User: What does it take to grip a protein surface where oily side chains lie among lysines and polar groups? The target is arginyl-tRNA synthetase from Altibacter, possibly just one domain, and the binder is a nanobody.

Target: MILNVSYNNKAITKQIDEELGKPFTLKERIKQQGIGSPRLVITDCSLHLHNLLILDSNRNVCNIELRPKGIIVGFRSLLESYALVIPFYKLVLYKGKAEEYSVYRDDYYVKVLARSKDTAIHAFMLKVLNAKAKALPTRLEDP

Starting nanobody: QVQLQESGGGLVQAGGSLRLSCAASGNIFSNDLLGWYRQAPGKEREFVAAIFDEDIKIYADSVKGRFTISRDNAKNTVYLQMNSLKPEDTAVYYCASLSKGYWGQGTQVTVSS

The predicted pose of the binder on its target:
Amino acid sequence: MILNVSYNNKAITKQIDEELGKPFTLKERIKQQGIGSPRLVITDCSLHLHNLLILDSNRNVCNIELRPKGIIVGFRSLLESYALVIPFYKLVLYKGKAEEYSVYRDDYYVKVLARSKDTAIHAFMLKVLNAKAKALPTRLEDP
Amino acid sequence: QVQLQESGGGLVQAGGSLRLSCAASGNIFSNDLLGWYRQAPGKEREFVAAIFDEDIKIYADSVKGRFTISRDNAKNTVYLQMNSLKPEDTAVYYCASLSKGYWGQGTQVTVSS
């Protein structure tokens, strides 16, 4: 599910907040040592993203932002901002043998370049996976 | 379905070593993101180590330099070599498939002073 987030639309904001929770507070962001990824180079993506990205032929980058219940994959095309919204219960995040991470929500996906030396990217992806594990208590015993 | 089974826990004196194993069954996911977590009584579960591939291993600061994570893809098994053990390492250690959200039942590690 890809949303145009360029225009501060209250209905879109409400939809994102209902699915992913509200943005982390400043205190929570400091505790996590930030909630956003480095700039990510897109190496492959599903048709939904591809159709937007080809409109701006020099724009094959995204970022990922944490929310309490999921992630936002943010990208731009033709001066507009788009969000691929992924709740943790729908998130599939894995790393194959290629130098990339694959991020899925159903048939929406993005693959991003991640060389072994890209330590900041690996640390962020671990942060996402740890947040997912913490947010899904049905598979974890919580005190 | 991936099922995870930890082994190798036990009682060891401070300064000693243990090697934990995690055998994965079910679907074959040679590229699964695997990790070790631990939980001491009365504390929240904390991250210990993760292996994303042969060249990508991440450790918590508290265990860096003492613990080594490794993977044998032919056996679908992840290992945690724990050296220079301290009493504060005492916990139940859990293996996890981070990509699939599956957890093992845990293995107790007790480090006596």

Model: A binder must cover the oily parts without burying polar groups unpartnered. Here the site combines a strand around target Tyr94 and Lys95 with a helix bearing His122, Leu126 and Leu129. All structures and binding effects that follow are computed, not measured. Numbering is sequential along each chain, not an antibody scheme.

User: What does I56L/L98G do?

Model: Predicted binding is greatly reduced. In the parent, the best design so far, CDR2 Ile56 rests against target Lys95, Ser116 and His122, and CDR3 Leu98 against target Leu129. The mutant has no reliable placement, so either reshaping one side chain or removing the other could be responsible.

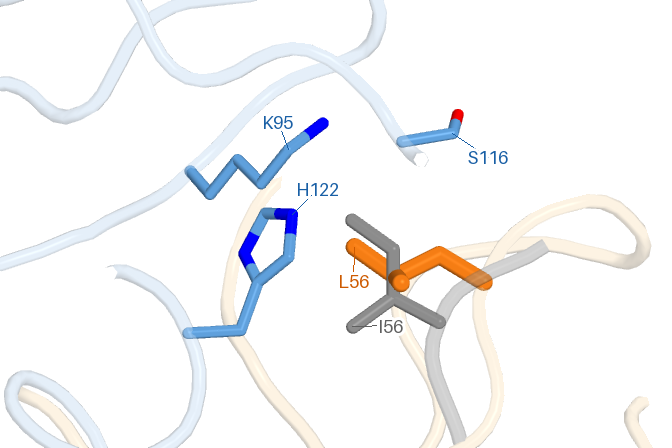
I56L near target Lys95, Ser116 and His122, with the old side chain gray, the new one orange and target residues blue. Here and below, any dashes link polar atoms that lie close in one sampled model; only those that persist from model to model count as bonds in the text.

User: And S99M/G101W, in CDR3?

Model: It comes out far behind in the prediction. Ser99 only grazes target Leu93, Tyr94 and Lys132, and Gly101 has no lasting contact. The larger replacements may crowd the loop, but no trustworthy pose emerges.

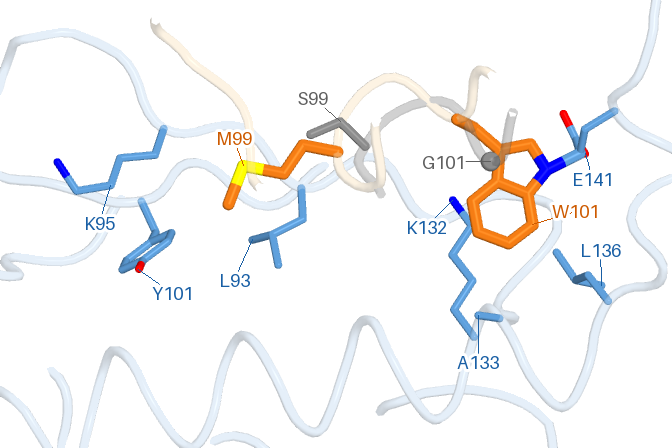
S99M/G101W with target Leu93, Lys95 and Lys132.

User: How about I56Q/G101R?

Model: The modelled interface deteriorates sharply, leaving no dependable pose. Glutamine makes a hydrophobic contact polar, and arginine adds positive charge to a loop near target Lys132. Either could hurt.

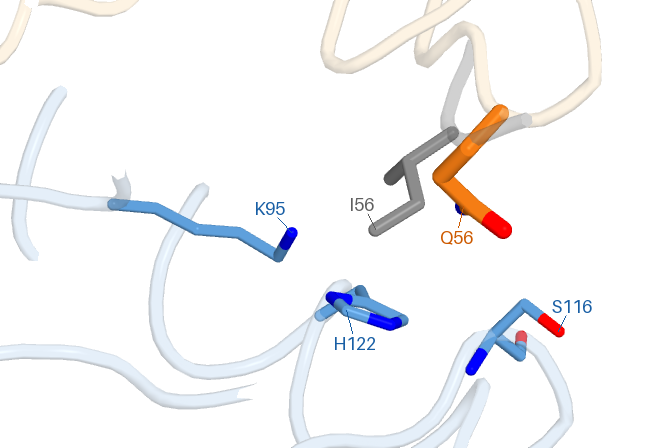
I56Q beside target Lys95, Ser116 and His122.

User: What about N31Q/D53Q?

Model: This mutant ranks lower. CDR1 Asn31 brushes target Lys95 and Gly96, while CDR2 Asp53 forms a salt bridge with that lysine. Losing the charge is a plausible cause, though the pose is uncertain and the substitutions come together.

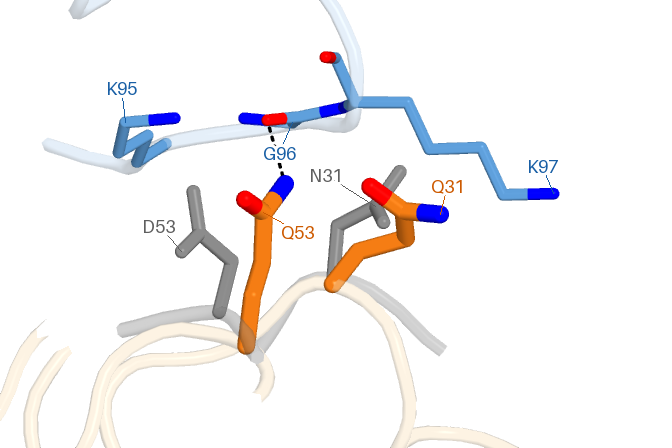
N31Q/D53Q near target Lys95, Gly96 and Lys97.

User: What happens with D32N?

Model: Predicted binding is essentially unchanged. CDR1 Asp32 has no persistent partner, whereas asparagine hydrogen-bonds to the backbone of target Lys95, and framework Trp103 reaches target Thr138. New contacts need not bring a net gain.

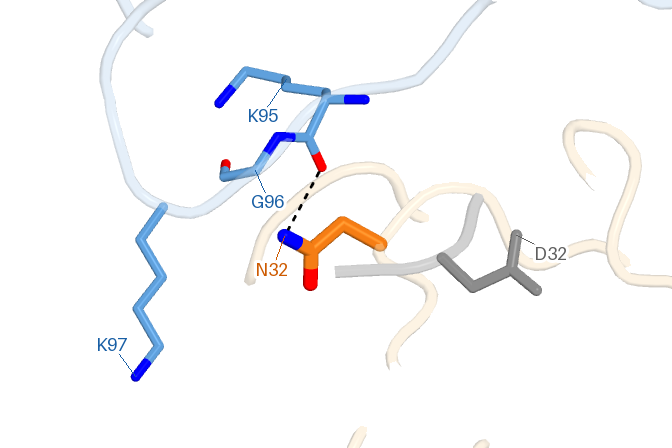
D32N alongside target Lys95, Gly96 and Lys97.

User: And I58N/K100Q?

Model: The pair is predicted to be very harmful. CDR2 Ile58 covers target His122 and Leu126, while CDR3 Lys100 makes no stable contact. A polar amide probably suits that helical patch poorly, but there is no convincing pose to confirm it.

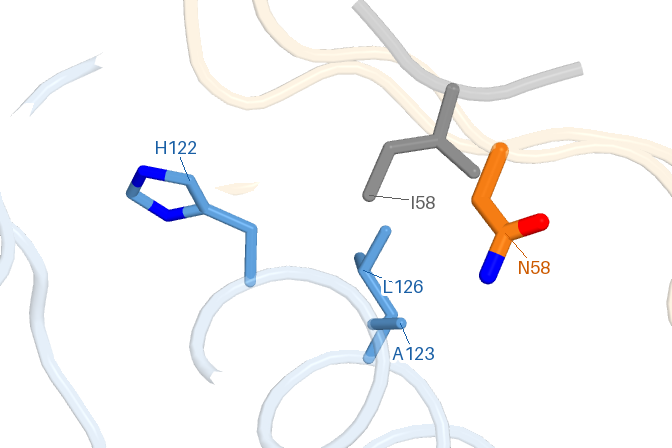
I58N facing target His122, Ala123 and Leu126.

User: What about I58F/K100E?

Model: Predicted binding is greatly improved, and this becomes the parent. Phe58 keeps target His122 and Leu126 and also reaches Ala123. Glu100 hydrogen-bonds to target Tyr94, and binder Trp103 meets target Ala133. Broader hydrophobic cover and an acid near a lysine-rich surface both make sense, but their shares cannot be separated.

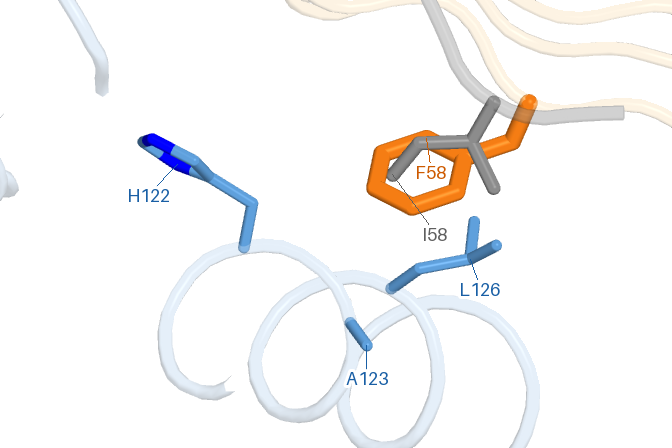
I58F facing target His122, Ala123 and Leu126.

User: How does D32N/L34M fare?

Model: It comes out ahead in the prediction and is carried forward. Asn32 now just skims target Tyr94, and neither leucine nor methionine at CDR1 position 34 holds a target contact. The contacts do not explain the gain, and D32N was neutral alone on a different parent.

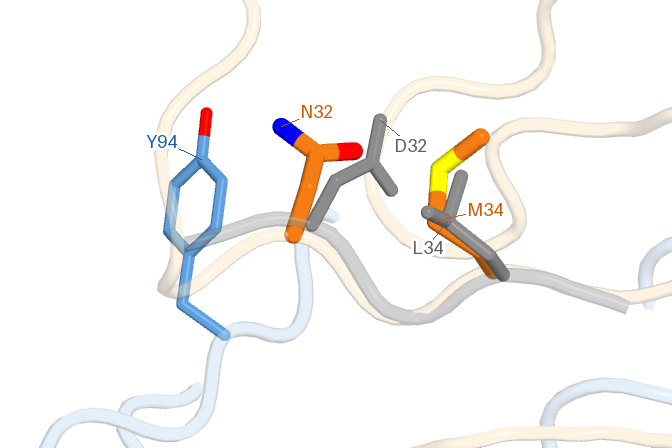
D32N/L34M with target Tyr94.

User: What does D53Y/I56N do?

Model: It ranks far lower. Tyr53 lies against target Lys95 and hydrogen-bonds to it and to the Ala98 backbone, but the salt bridge is gone. Asn56 makes only glancing contact where isoleucine sat against target Lys95 and His122. Binder Phe52 shifts from target Met125 and Leu129 toward His122. The new bonds apparently cannot repay these losses.

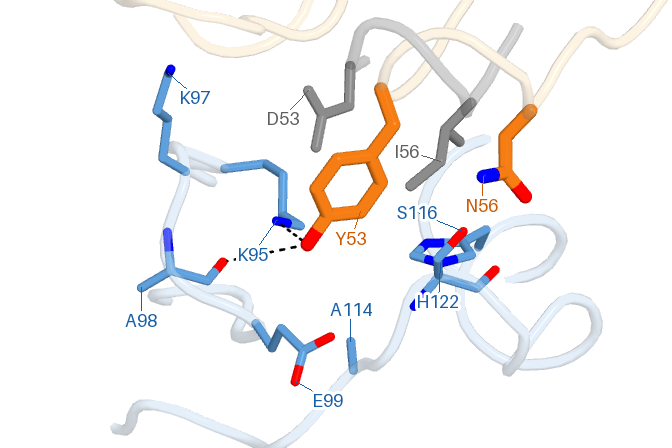
D53Y/I56N amid target Lys95, Ala98, Ser116 and His122.

User: And F29L?

Model: It is predicted to be harmless, with no gain, so the parent stays. Neither side chain at this CDR1 position engages the target.

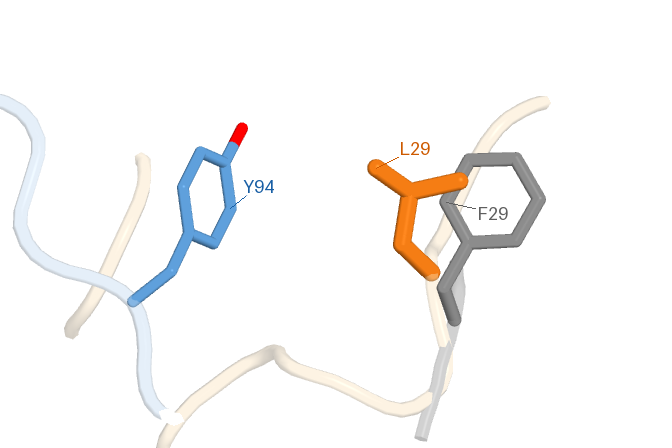
F29L with target Tyr94.

User: What about I56G?

Model: The modelled interface deteriorates severely, and no credible pose remains. This isolates position 56: glycine removes the side chain touching target Lys95 and His122 and may also loosen CDR2.

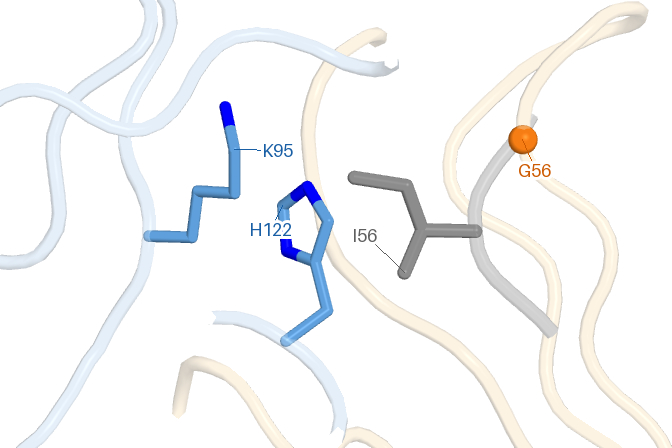
I56G near target Lys95 and His122.

User: How about S30M/F58P?

Model: Predicted binding is about the same, and the parent is retained. CDR1 Met30 grazes target Lys97 as well as the Lys95 that serine brushed. Pro58 keeps target Leu126 but loses His122 and Ala123. A nonpolar contact with Leu126 may be enough here, unless methionine masks a loss.

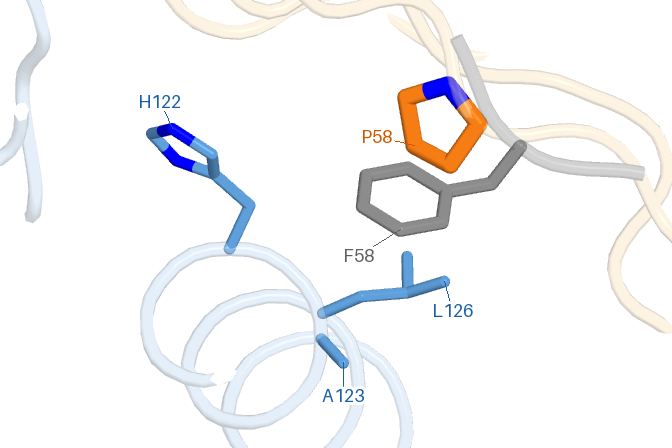
F58P beside target His122, Ala123 and Leu126.

User: And N31G/L98I?

Model: This mutant falls far behind in the prediction. In the parent, Asn31 leans on target Tyr94 and makes a backbone-to-backbone hydrogen bond with target Lys95; glycine keeps neither. Ile98 still meets target Leu129. Losing the hold on the strand is a likely cause, though isoleucine's branching could also distort CDR3.

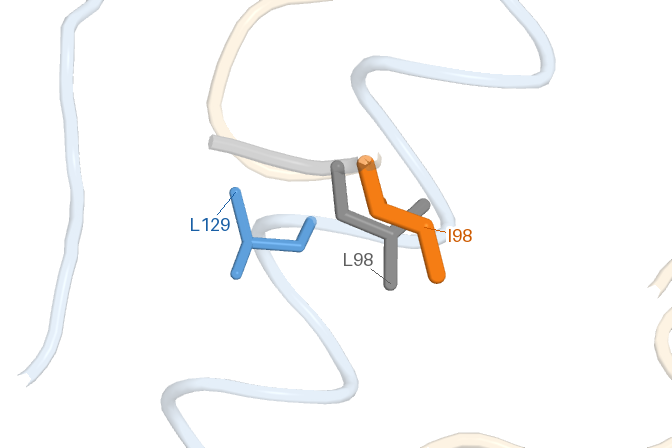
L98I against target Leu129.

User: What does L33I do?

Model: The modelled interface improves, making this the parent. CDR1 Leu33 touches target Leu93, Lys95 and Leu129, and isoleucine gives up Leu93. The contacts alone do not explain the benefit; branching nearer the backbone may steady the loop.

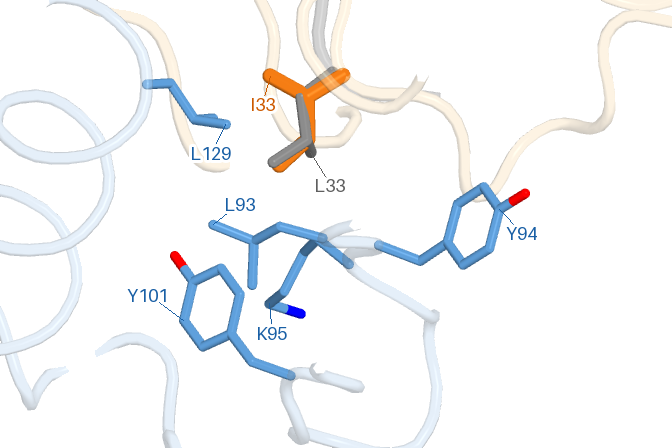
L33I among target Leu93, Tyr94, Lys95, Tyr101 and Leu129.

User: What about F52Y?

Model: Predicted binding is strongly reduced. CDR2 Phe52 nestles among target Lys95, Tyr101, Met125, Leu126 and Leu129. Tyrosine hydrogen-bonds to the backbone of target His122 and Leu126 but loses Lys95, Met125 and Leu129. Accommodating the hydroxyl seems to pull the ring from its hydrophobic seat.

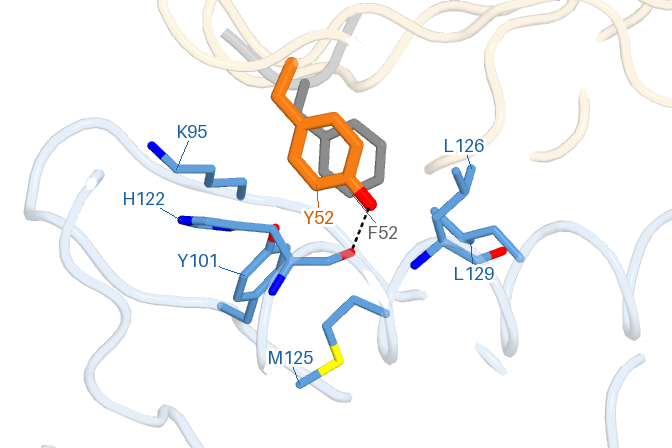
F52Y surrounded by target Lys95, Tyr101, His122, Met125, Leu126 and Leu129.

User: And N31W/I56Q?

Model: It ranks lower. Trp31 only skims the target strand, losing asparagine's backbone bond to Lys95. Gln56 keeps target His122 and adds a hydrogen bond to the Ser116 backbone. Position 31 is a reasonable suspect, but neither substitution is isolated.

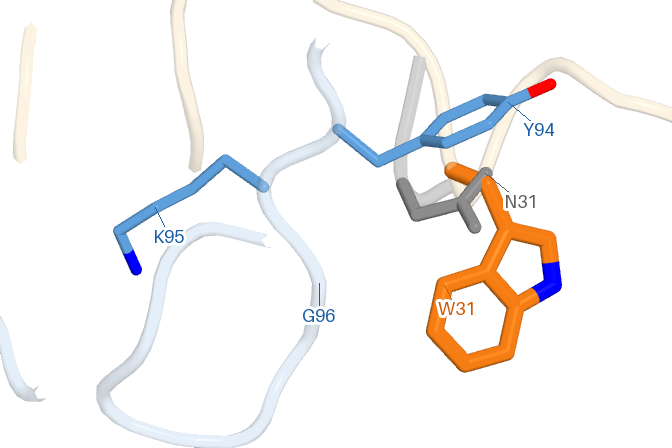
N31W near target Tyr94, Lys95 and Gly96.

User: How does L98Y/G101D fare?

Model: It is predicted to be very harmful. Tyr98 preserves leucine's contact with target Leu129 and backbone bond to Lys132, and Asp101 forms a salt bridge with that lysine, which glycine merely brushed. However, binder Asn31 loses its bond to target Lys95, and binder Ser99 loses target Tyr94 and Lys132. The new charge pair may come at the expense of loop positioning.

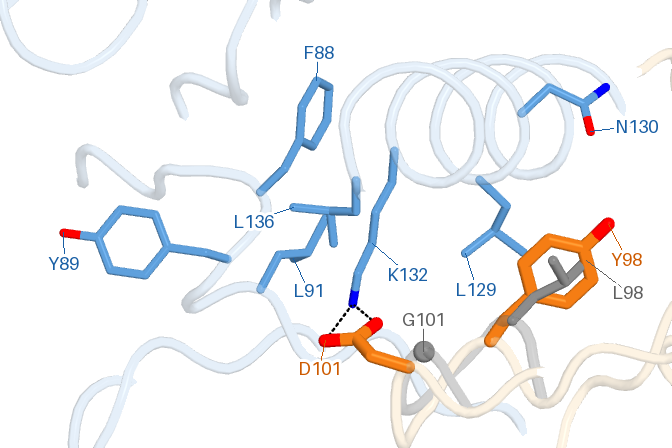
L98Y/G101D near target Leu129, Asn130 and Lys132.

User: Which design is best overall?

Model: D32N/L33I/L34M/I58F/K100E ranks far higher than the start, with a confidently predicted interface.

Final nanobody: QVQLQESGGGLVQAGGSLRLSCAASGNIFSNNIMGWYRQAPGKEREFVAAIFDEDIKFYADSVKGRFTISRDNAKNTVYLQMNSLKPEDTAVYYCASLSEGYWGQGTQVTVSS

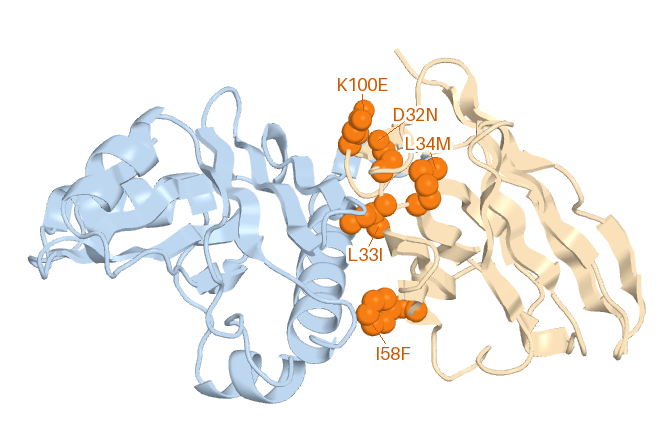
The final complex, target pale blue and binder pale orange, with side chains that differ from the start as orange spheres.

User: What does this target want from a binder?

Model: The predictions favor hydrophobic cover for the target helix: binder Phe52 at the centre, Ile33 and Leu98 on target Leu129, Ile56 on His122, and Phe47 plus a nonpolar residue 58 on Leu126. Around it they favor matched polar partners: binder Asp53 and the Asn31 backbone for target Lys95, Glu100 for Tyr94, Ser99 for the Leu93 backbone, and Tyr37 for Asn130.

They disfavor tyrosine at binder position 52 and glycine at 56. Less certainly, because the substitutions came in pairs, they argue against other replacements of Ile56, an amide at 58, or changing Asn31, Asp53, Leu98, Ser99 or Gly101. In these models, an added hydrogen bond or salt bridge does not make up for disturbing the existing fit.